User: The target is multiple RNA-binding domain-containing protein 1-like, from Pentapetalae: MLSFVLQSRSLFVKNLNFKTSDEALRKYFSEQIKEGKVLSVRVKKHLKNGKNVSMGFGFLELDSVETAANVCRDLQGTVLDGHALILQLCHAKKDDQVRKNVDKDR

The starting nanobody, numbered sequentially rather than by an antibody scheme, is: QVQLVESGGGLVQAGGSLRLSCAASGSTSSIIMVGWYRQAPGKERELVAAIRIKTGTTYYADSVKGRFTISRDNAKNTVYLQMNSLKPEDTAVYYCAAKVYGTADFYWGQGTQVTVSS

The predicted pose of the binder on its target:
């Protein structure tokens, strides 16, 4: 019996080197995944002393729930820009209603 | 399953060179990345160099850039670490590790000692 786990196409990517760009992150995952496609990437940034500075984490959207799960497993702990990546499926119990509304604004 | 065997460690004088080998066996076609890590007594294990098997893309720790070169021979399923201009602070146990498709875990070798004397 399958557990009731919120299925997600999105990954939270932590432990990024502060110099890792959106382009580097996209290239890394696009080159390394066995099957599926990277739909979007975003390194989270904030202004600090007038400059956009990486917060050391970002988000990745894959073309399917299965691709996201496989990438989270397979690329866990692999190295990008000298840092071992920490990957986490975007999932939380209090966000169960969000999956029903994903296409609301599209 | 993947098994890794390191070789090539030893004692060398400062300024000298060593080449480490990491021979992989088993399900080697599923290897994503091979990394060399080192651990000196009382310190945490640290990444030294890594190579992505599919693309050949390499990464080096700042402390070894220009002195160490990671390379691969896919026909022999072996990854090498050429270590030049060795310094006493390079003294450590060197481990190779592989990340493979289908598991979240790394496969680790047993390690090879590198000792650099003054």
């Amino acid at each position: 019996m399958l557990s009731f786990v919120l299925q997600s196409r999105s990954l939270f990517v932590k432990n990024l080197n502060f110099k890792t760009s959106d382009e580097a992150l996209r290239k890394y995952f696009s080159e390394q995944i066995k099957e599926g496609k990277v739909l979007s990437v975003r390194v989270k940034k904030h202004l600090k002393n007038g400059k956009n500075v990486s917060m050391g984490f970002g988000f990745l959207e894959l073309d399917s729930v299965e691709t996201a799960a496989n990438v989270c497993r397979d690329l866990q702990g692999t190295v990008l820009d000298g840092h071992a990546l920490i990957l986490q499926l975007c999932h939380a119990k209090k966000d169960d209603q969000v999956r029903k509304n994903v296409d609301k604004d599209r | 399953q993947v098994q890794l065997v390191e070789s090539g460690g030893g004692l060398v004088q400062a300024g000298g060179s060593l080449r480490l080998s990491c021979a992989a066996s088993g399900s080697t076609s599923s290897i994503i990345m091979v990394g060399w890590y080192r651990q000196a007594p009382g310190k945490e294990r640290e990444l030294v160099a890594a190579i992505r098997i599919k693309t050949g893309t390499t990464y080096y720790a700042d402390s070894v850039k220009g002195r160490f070169t990671i390379s691969r021979d896919n026909a022999k399923n072996t990854v090498y670490l050429q270590m030049n201009s060795l310094k006493p602070e390079d003294t450590a146990v060197y481990y190779c590790a592989a990340k493979v498709y289908g598991t979240a875990d790394f496969y680790w070798g047993q390690g090879t000692q590198v000792t650099v004397s003054s």

Model: Every structure and every effect on binding discussed here is computed, not measured.

User: The nanobody's Thr103, in CDR3, only grazes target Arg73 and Asp74. Describe the change in predicted affinity resulting from T103S.

Model: Predicted affinity rises, and this variant becomes the current lead. Serine makes the same faint contacts, so no new interaction explains the gain. Losing a methyl group may let the loop settle more comfortably.

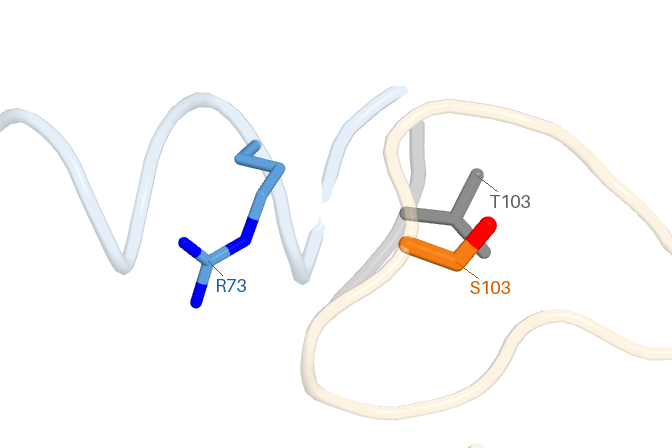
T103S beside target Arg73, with the old side chain in gray, the new one in orange and the target in blue. The close-ups each come from a single predicted structure, whose polar contacts are dashed; only those that persist from model to model count as bonds in the text.

User: Phe106 in CDR3 rests against target Gly77. How does the F106Y variant compare with the current lead in affinity?

Model: It is predicted to fall far short, and it cannot be placed reliably on the target. Glycine lets a ring lie close to the backbone, and such a fit may leave no room for an added hydroxyl.

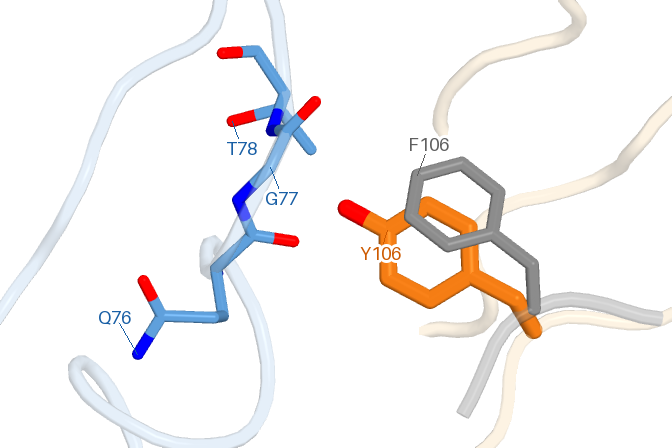
F106Y overlaid on the earlier pose, near target Gln76, Gly77 and Thr78.

User: Can F106L, which replaces that same ring on target Gly77, be regarded as beneficial for engagement?

Model: No, it is predicted to be strongly detrimental, and no dependable binding geometry emerges. Leucine is hydrophobic but branched, which suggests that the flat face of phenylalanine matters.

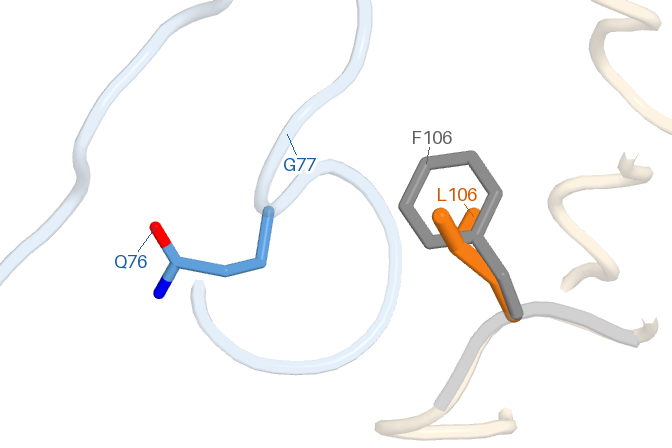
F106L overlaid on the earlier pose, near target Gln76 and Gly77.

User: Tyr101 in CDR3 hydrogen-bonds to the backbone of target Gln32 and lies against Lys34 and Asp74. Choose one label for Y101K: beneficial, detrimental, or neutral.

Model: Detrimental in the prediction, by a wide margin, with the nanobody's placement uncertain. Lysine gives up both ring and hydroxyl, and it may also bring a positive charge too near target Lys34.

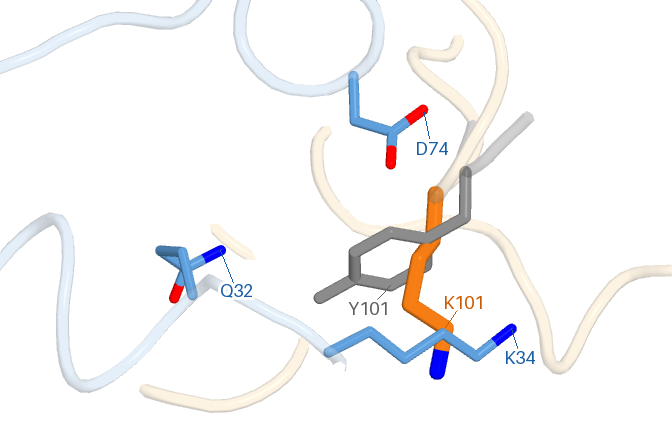
Y101K overlaid on the earlier pose, with target Gln32, Lys34 and Asp74.

User: Val100 in CDR3 makes only glancing contact with target Asp74. Does binding get worse or better with V100T?

Model: Better, according to the prediction, so V100T joins T103S in the current lead. Threonine still only brushes Asp74, leaving the gain unexplained by contacts. A polar group of similar shape may suit this marginal position.

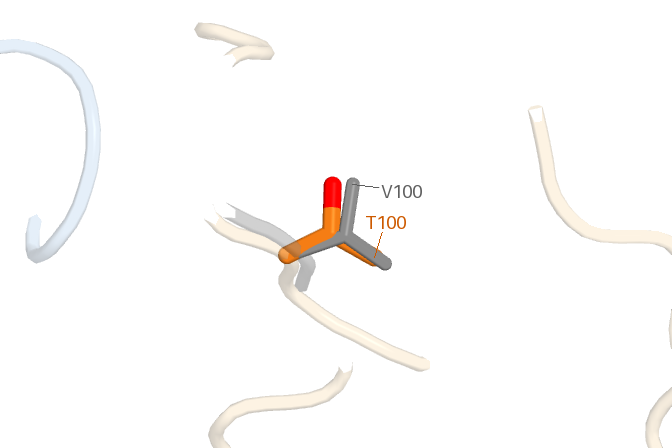
V100T, with no target residue close enough to be drawn.

User: The nanobody's Tyr101 touches target Lys34 and Asp74 and bonds to the Gln32 backbone. What change in predicted affinity results from Y101F?

Model: Predicted affinity falls. Phenylalanine keeps the contacts with Lys34 and Asp74 but loses the hydrogen bond. Since the drop is smaller than with lysine, the ring and the hydroxyl probably each contribute.

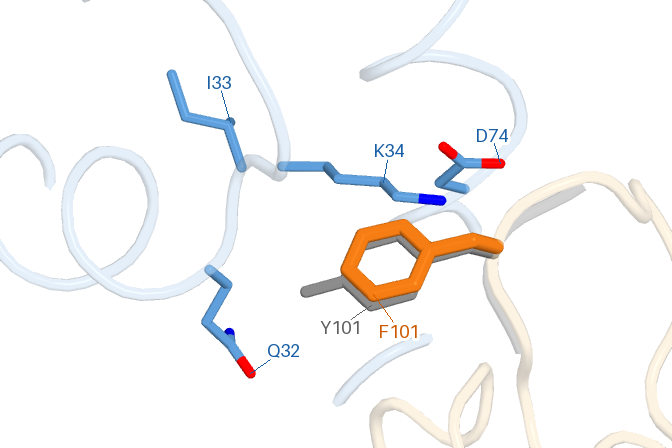
Y101F among target Gln32, Ile33, Lys34 and Asp74.

User: F106L again replaces the nanobody's ring on target Gly77, now with V100T present. How does this variant compare with the current lead?

Model: Its predicted affinity falls far short, again without a trustworthy pose. The substitution at position 100 does not appear to relieve the need for phenylalanine.

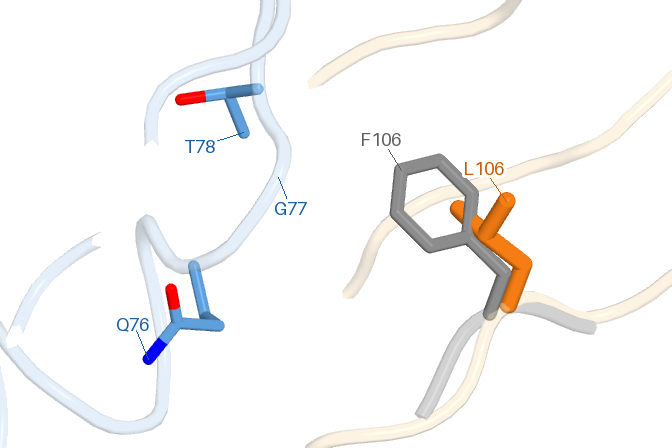
F106L near target Gln76, Gly77 and Thr78.

User: In the current lead, Thr55 of CDR2 lightly touches target Glu31 and Gln32. Can T55M be regarded as beneficial?

Model: No, it is modelled as detrimental. Methionine makes fuller contact with Glu31, so contact alone does not explain the loss. A long, flexible, nonpolar side chain may gain too little beside a charged residue to repay being held in place.

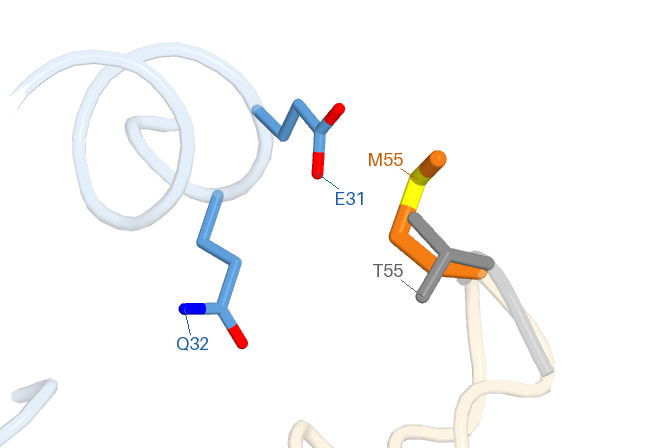
T55M beside target Glu31 and Gln32.

User: Ala104 in CDR3 just reaches target Arg73. Is A104D beneficial, detrimental, or neutral?

Model: Detrimental, as computed. Aspartate could in principle pair with arginine, but the contact stays marginal and no salt bridge appears. The cause of the loss is unclear from the contacts.

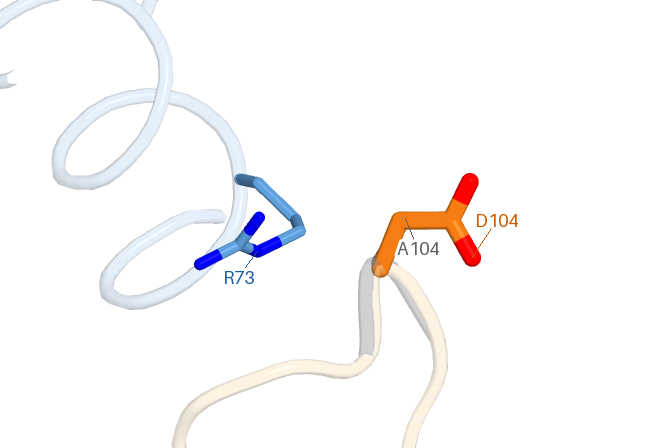
A104D beside target Arg73.

User: Gly102 in CDR3 hydrogen-bonds through its backbone to target Asp74. Does binding get worse or better with G102A?

Model: Much worse, the prediction says, and the variant has no well-defined position on the target. Glycine fits tight spaces and adopts backbone angles that other residues resist, so even a methyl group may disrupt the approach to Asp74.

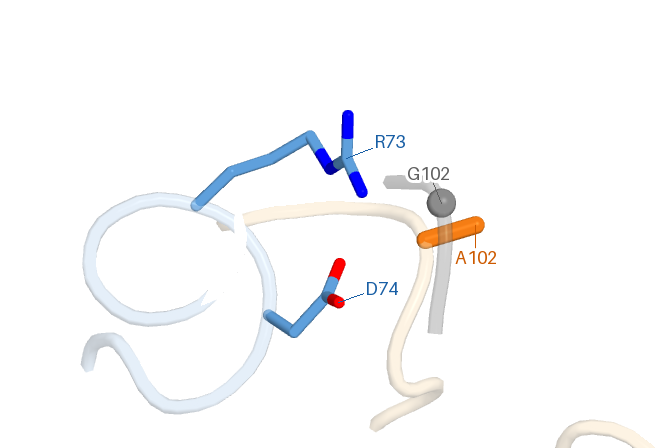
G102A overlaid on the earlier pose, with target Arg73 and Asp74.

User: Lys54 in CDR2 donates a hydrogen bond to the backbone of target Glu31. Describe the change in predicted affinity with K54Q.

Model: Predicted affinity falls. Glutamine loses the bond and scarcely meets Glu31. Lysine's longer reach and charged tip probably serve that backbone carbonyl better.

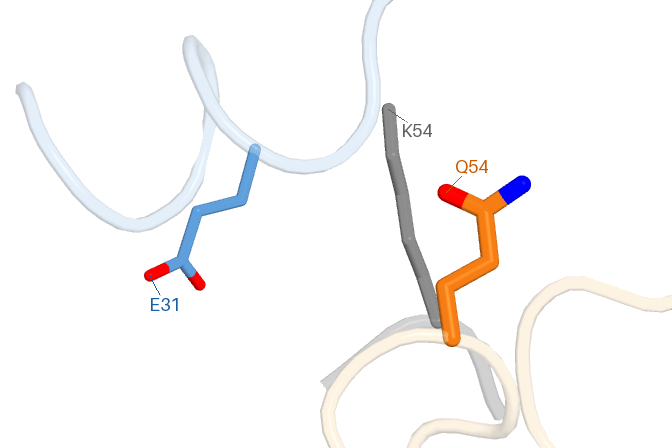
K54Q near target Glu31, with the old binder overlaid on the new pose.

User: A104Y puts a large ring where the nanobody's alanine skims target Arg73. How does its affinity compare with the current lead's?

Model: The two match closely in the prediction, and Ala104 stays. Tyrosine does lie against Arg73, but the added contact brings no clear benefit. There seems to be room here, with little to gain from filling it.

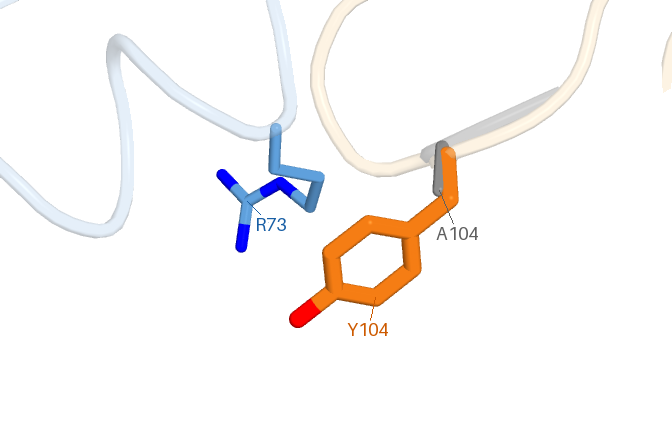
A104Y beside target Arg73.

User: The nanobody's Ser103 sits at the fringe of target Arg73 and Asp74. Can S103L be regarded as beneficial for engagement?

Model: No, it is predicted to be severely detrimental, and its docking is unresolved. Serine does better than threonine and leucine does far worse than serine, which suggests that this position needs a small side chain, perhaps also a polar one.

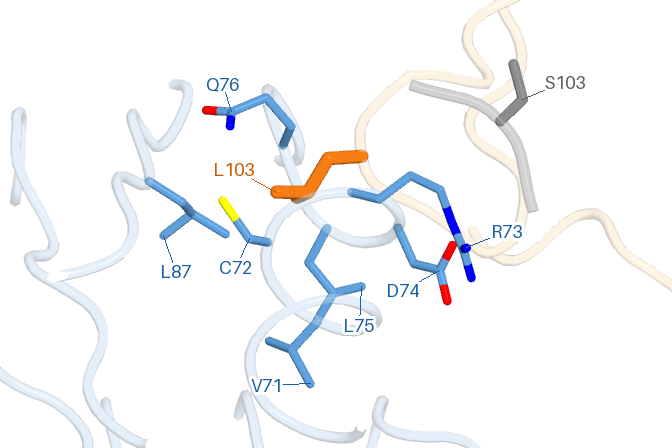
S103L overlaid on the earlier pose, with target Val71 through Gln76 and Leu87.

User: G102Q replaces the nanobody glycine whose backbone bonds to target Asp74. Which label fits: beneficial, detrimental, or neutral?

Model: Detrimental, with a large predicted loss and no reliable arrangement of the complex. A small nonpolar residue and a longer polar one both fare badly, so the trouble probably lies in having a side chain at all.

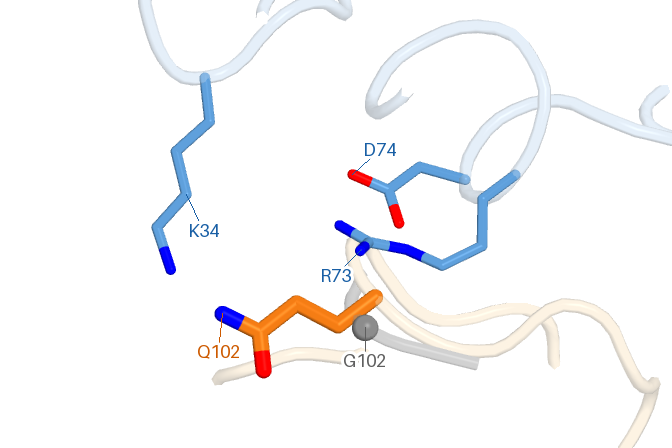
G102Q overlaid on the earlier pose, with target Lys34, Arg73 and Asp74.

User: Arg52 in CDR2 leans against target Tyr28. Does binding get worse or better with R52Y?

Model: Better, as modelled, and R52Y is carried into the current lead. Tyrosine keeps the contact with target Tyr28 and adds a hydrogen bond to it. It also nestles against target Gln32 and Thr78 and hydrogen-bonds to the Val79 backbone. Nearby, the nanobody's Thr55 settles onto target Glu31. The rigid ring and its hydroxyl likely help by bridging the target's helix and strand.

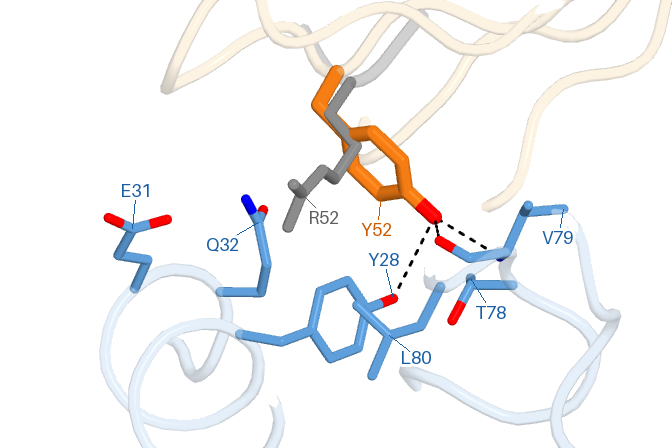
R52Y among target Tyr28, Glu31, Gln32, Thr78, Val79 and Leu80.

User: Ile32 in CDR1 sits against target Asp74 and Leu75. Describe the change in predicted affinity resulting from I32Y.

Model: Predicted affinity falls sharply. Tyrosine keeps both contacts and bonds to the Asp74 backbone, while the nanobody's Lys54 and Lys99 gain bonds to the backbones of target Ile33 and Gln76, respectively. However, the nanobody's Met33 loses contact with target Thr78 and Val79, and Lys99 loses its bond to the target Arg73 backbone. The larger ring may shift the interface, costing more than the new hydrogen bonds return.

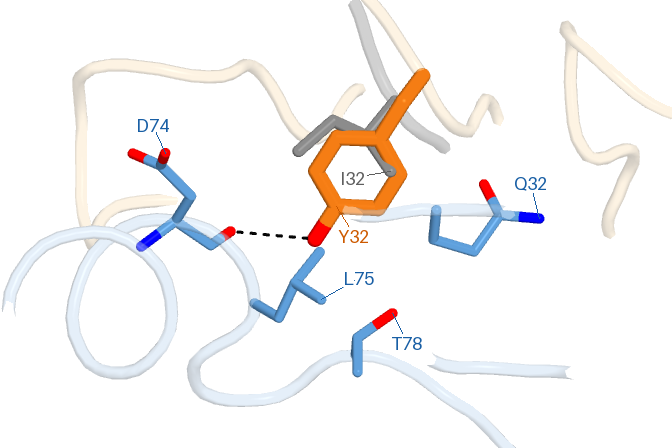
I32Y with target Gln32, Asp74, Leu75 and Thr78.

User: Met33 in CDR1 covers target Thr78 and Val79. How does the M33F variant compare with the current lead?

Model: It falls short in predicted affinity. Phenylalanine touches the same two residues, but the nanobody's Tyr59 loses its contact with Val79. A stiff ring may crowd a surface that flexible methionine can share.

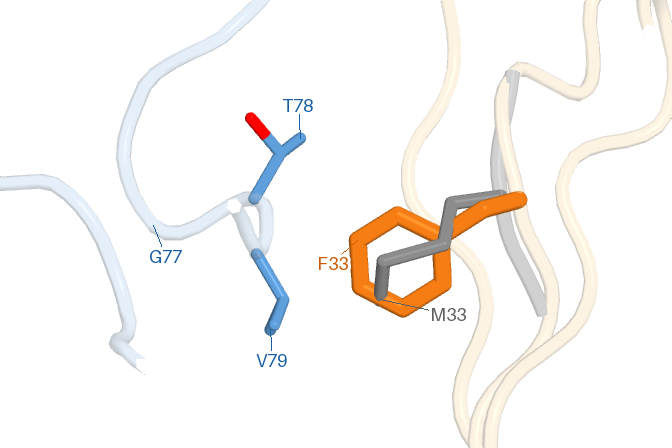
M33F beside target Gly77, Thr78 and Val79.

User: Which design is best overall?

Model: The R52Y/V100T/T103S variant, which has a confidently modelled interface and is predicted to bind far better than the starting nanobody: QVQLVESGGGLVQAGGSLRLSCAASGSTSSIIMVGWYRQAPGKERELVAAIYIKTGTTYYADSVKGRFTISRDNAKNTVYLQMNSLKPEDTAVYYCAAKTYGSADFYWGQGTQVTVSS

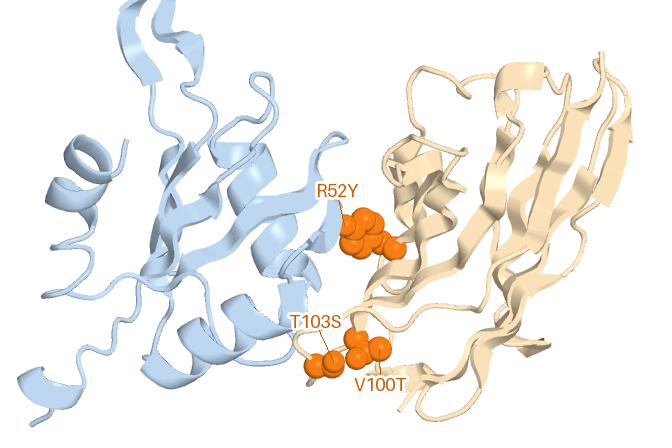
The whole final complex, with the target in pale blue, the binder in pale orange and the side chains that differ from the start as orange spheres.

User: What does this target want from a binder?

Model: The predictions favor hydrogen bonds to the target's backbone, supported by closely fitted side chains. The nanobody's Tyr52 bonds to the backbone of target Val79, Lys54 to that of Glu31, and Tyr101 to that of Gln32. Its Lys99 does likewise at target Arg73 and Asp74, though no substitution tests it.

Along the target's strand, they favor a flat phenylalanine at binder position 106 over Gly77 and a flexible methionine at 33 over Thr78 and Val79, with the binder's untested Leu47 and Tyr59 also meeting Val79. Beside the target helix carrying Asp74, they favor a compact isoleucine at binder position 32, threonine over valine at 100, glycine at 102 and a small serine at 103.

They disfavor added bulk at binder positions 32, 102 and 103, a phenyl ring at 33, methionine at 55, aspartate at 104, tyrosine or leucine at 106, and losing the hydrogen bonds from 54 and 101. Extra contact alone does not reliably raise predicted affinity, especially when it displaces contacts already in place.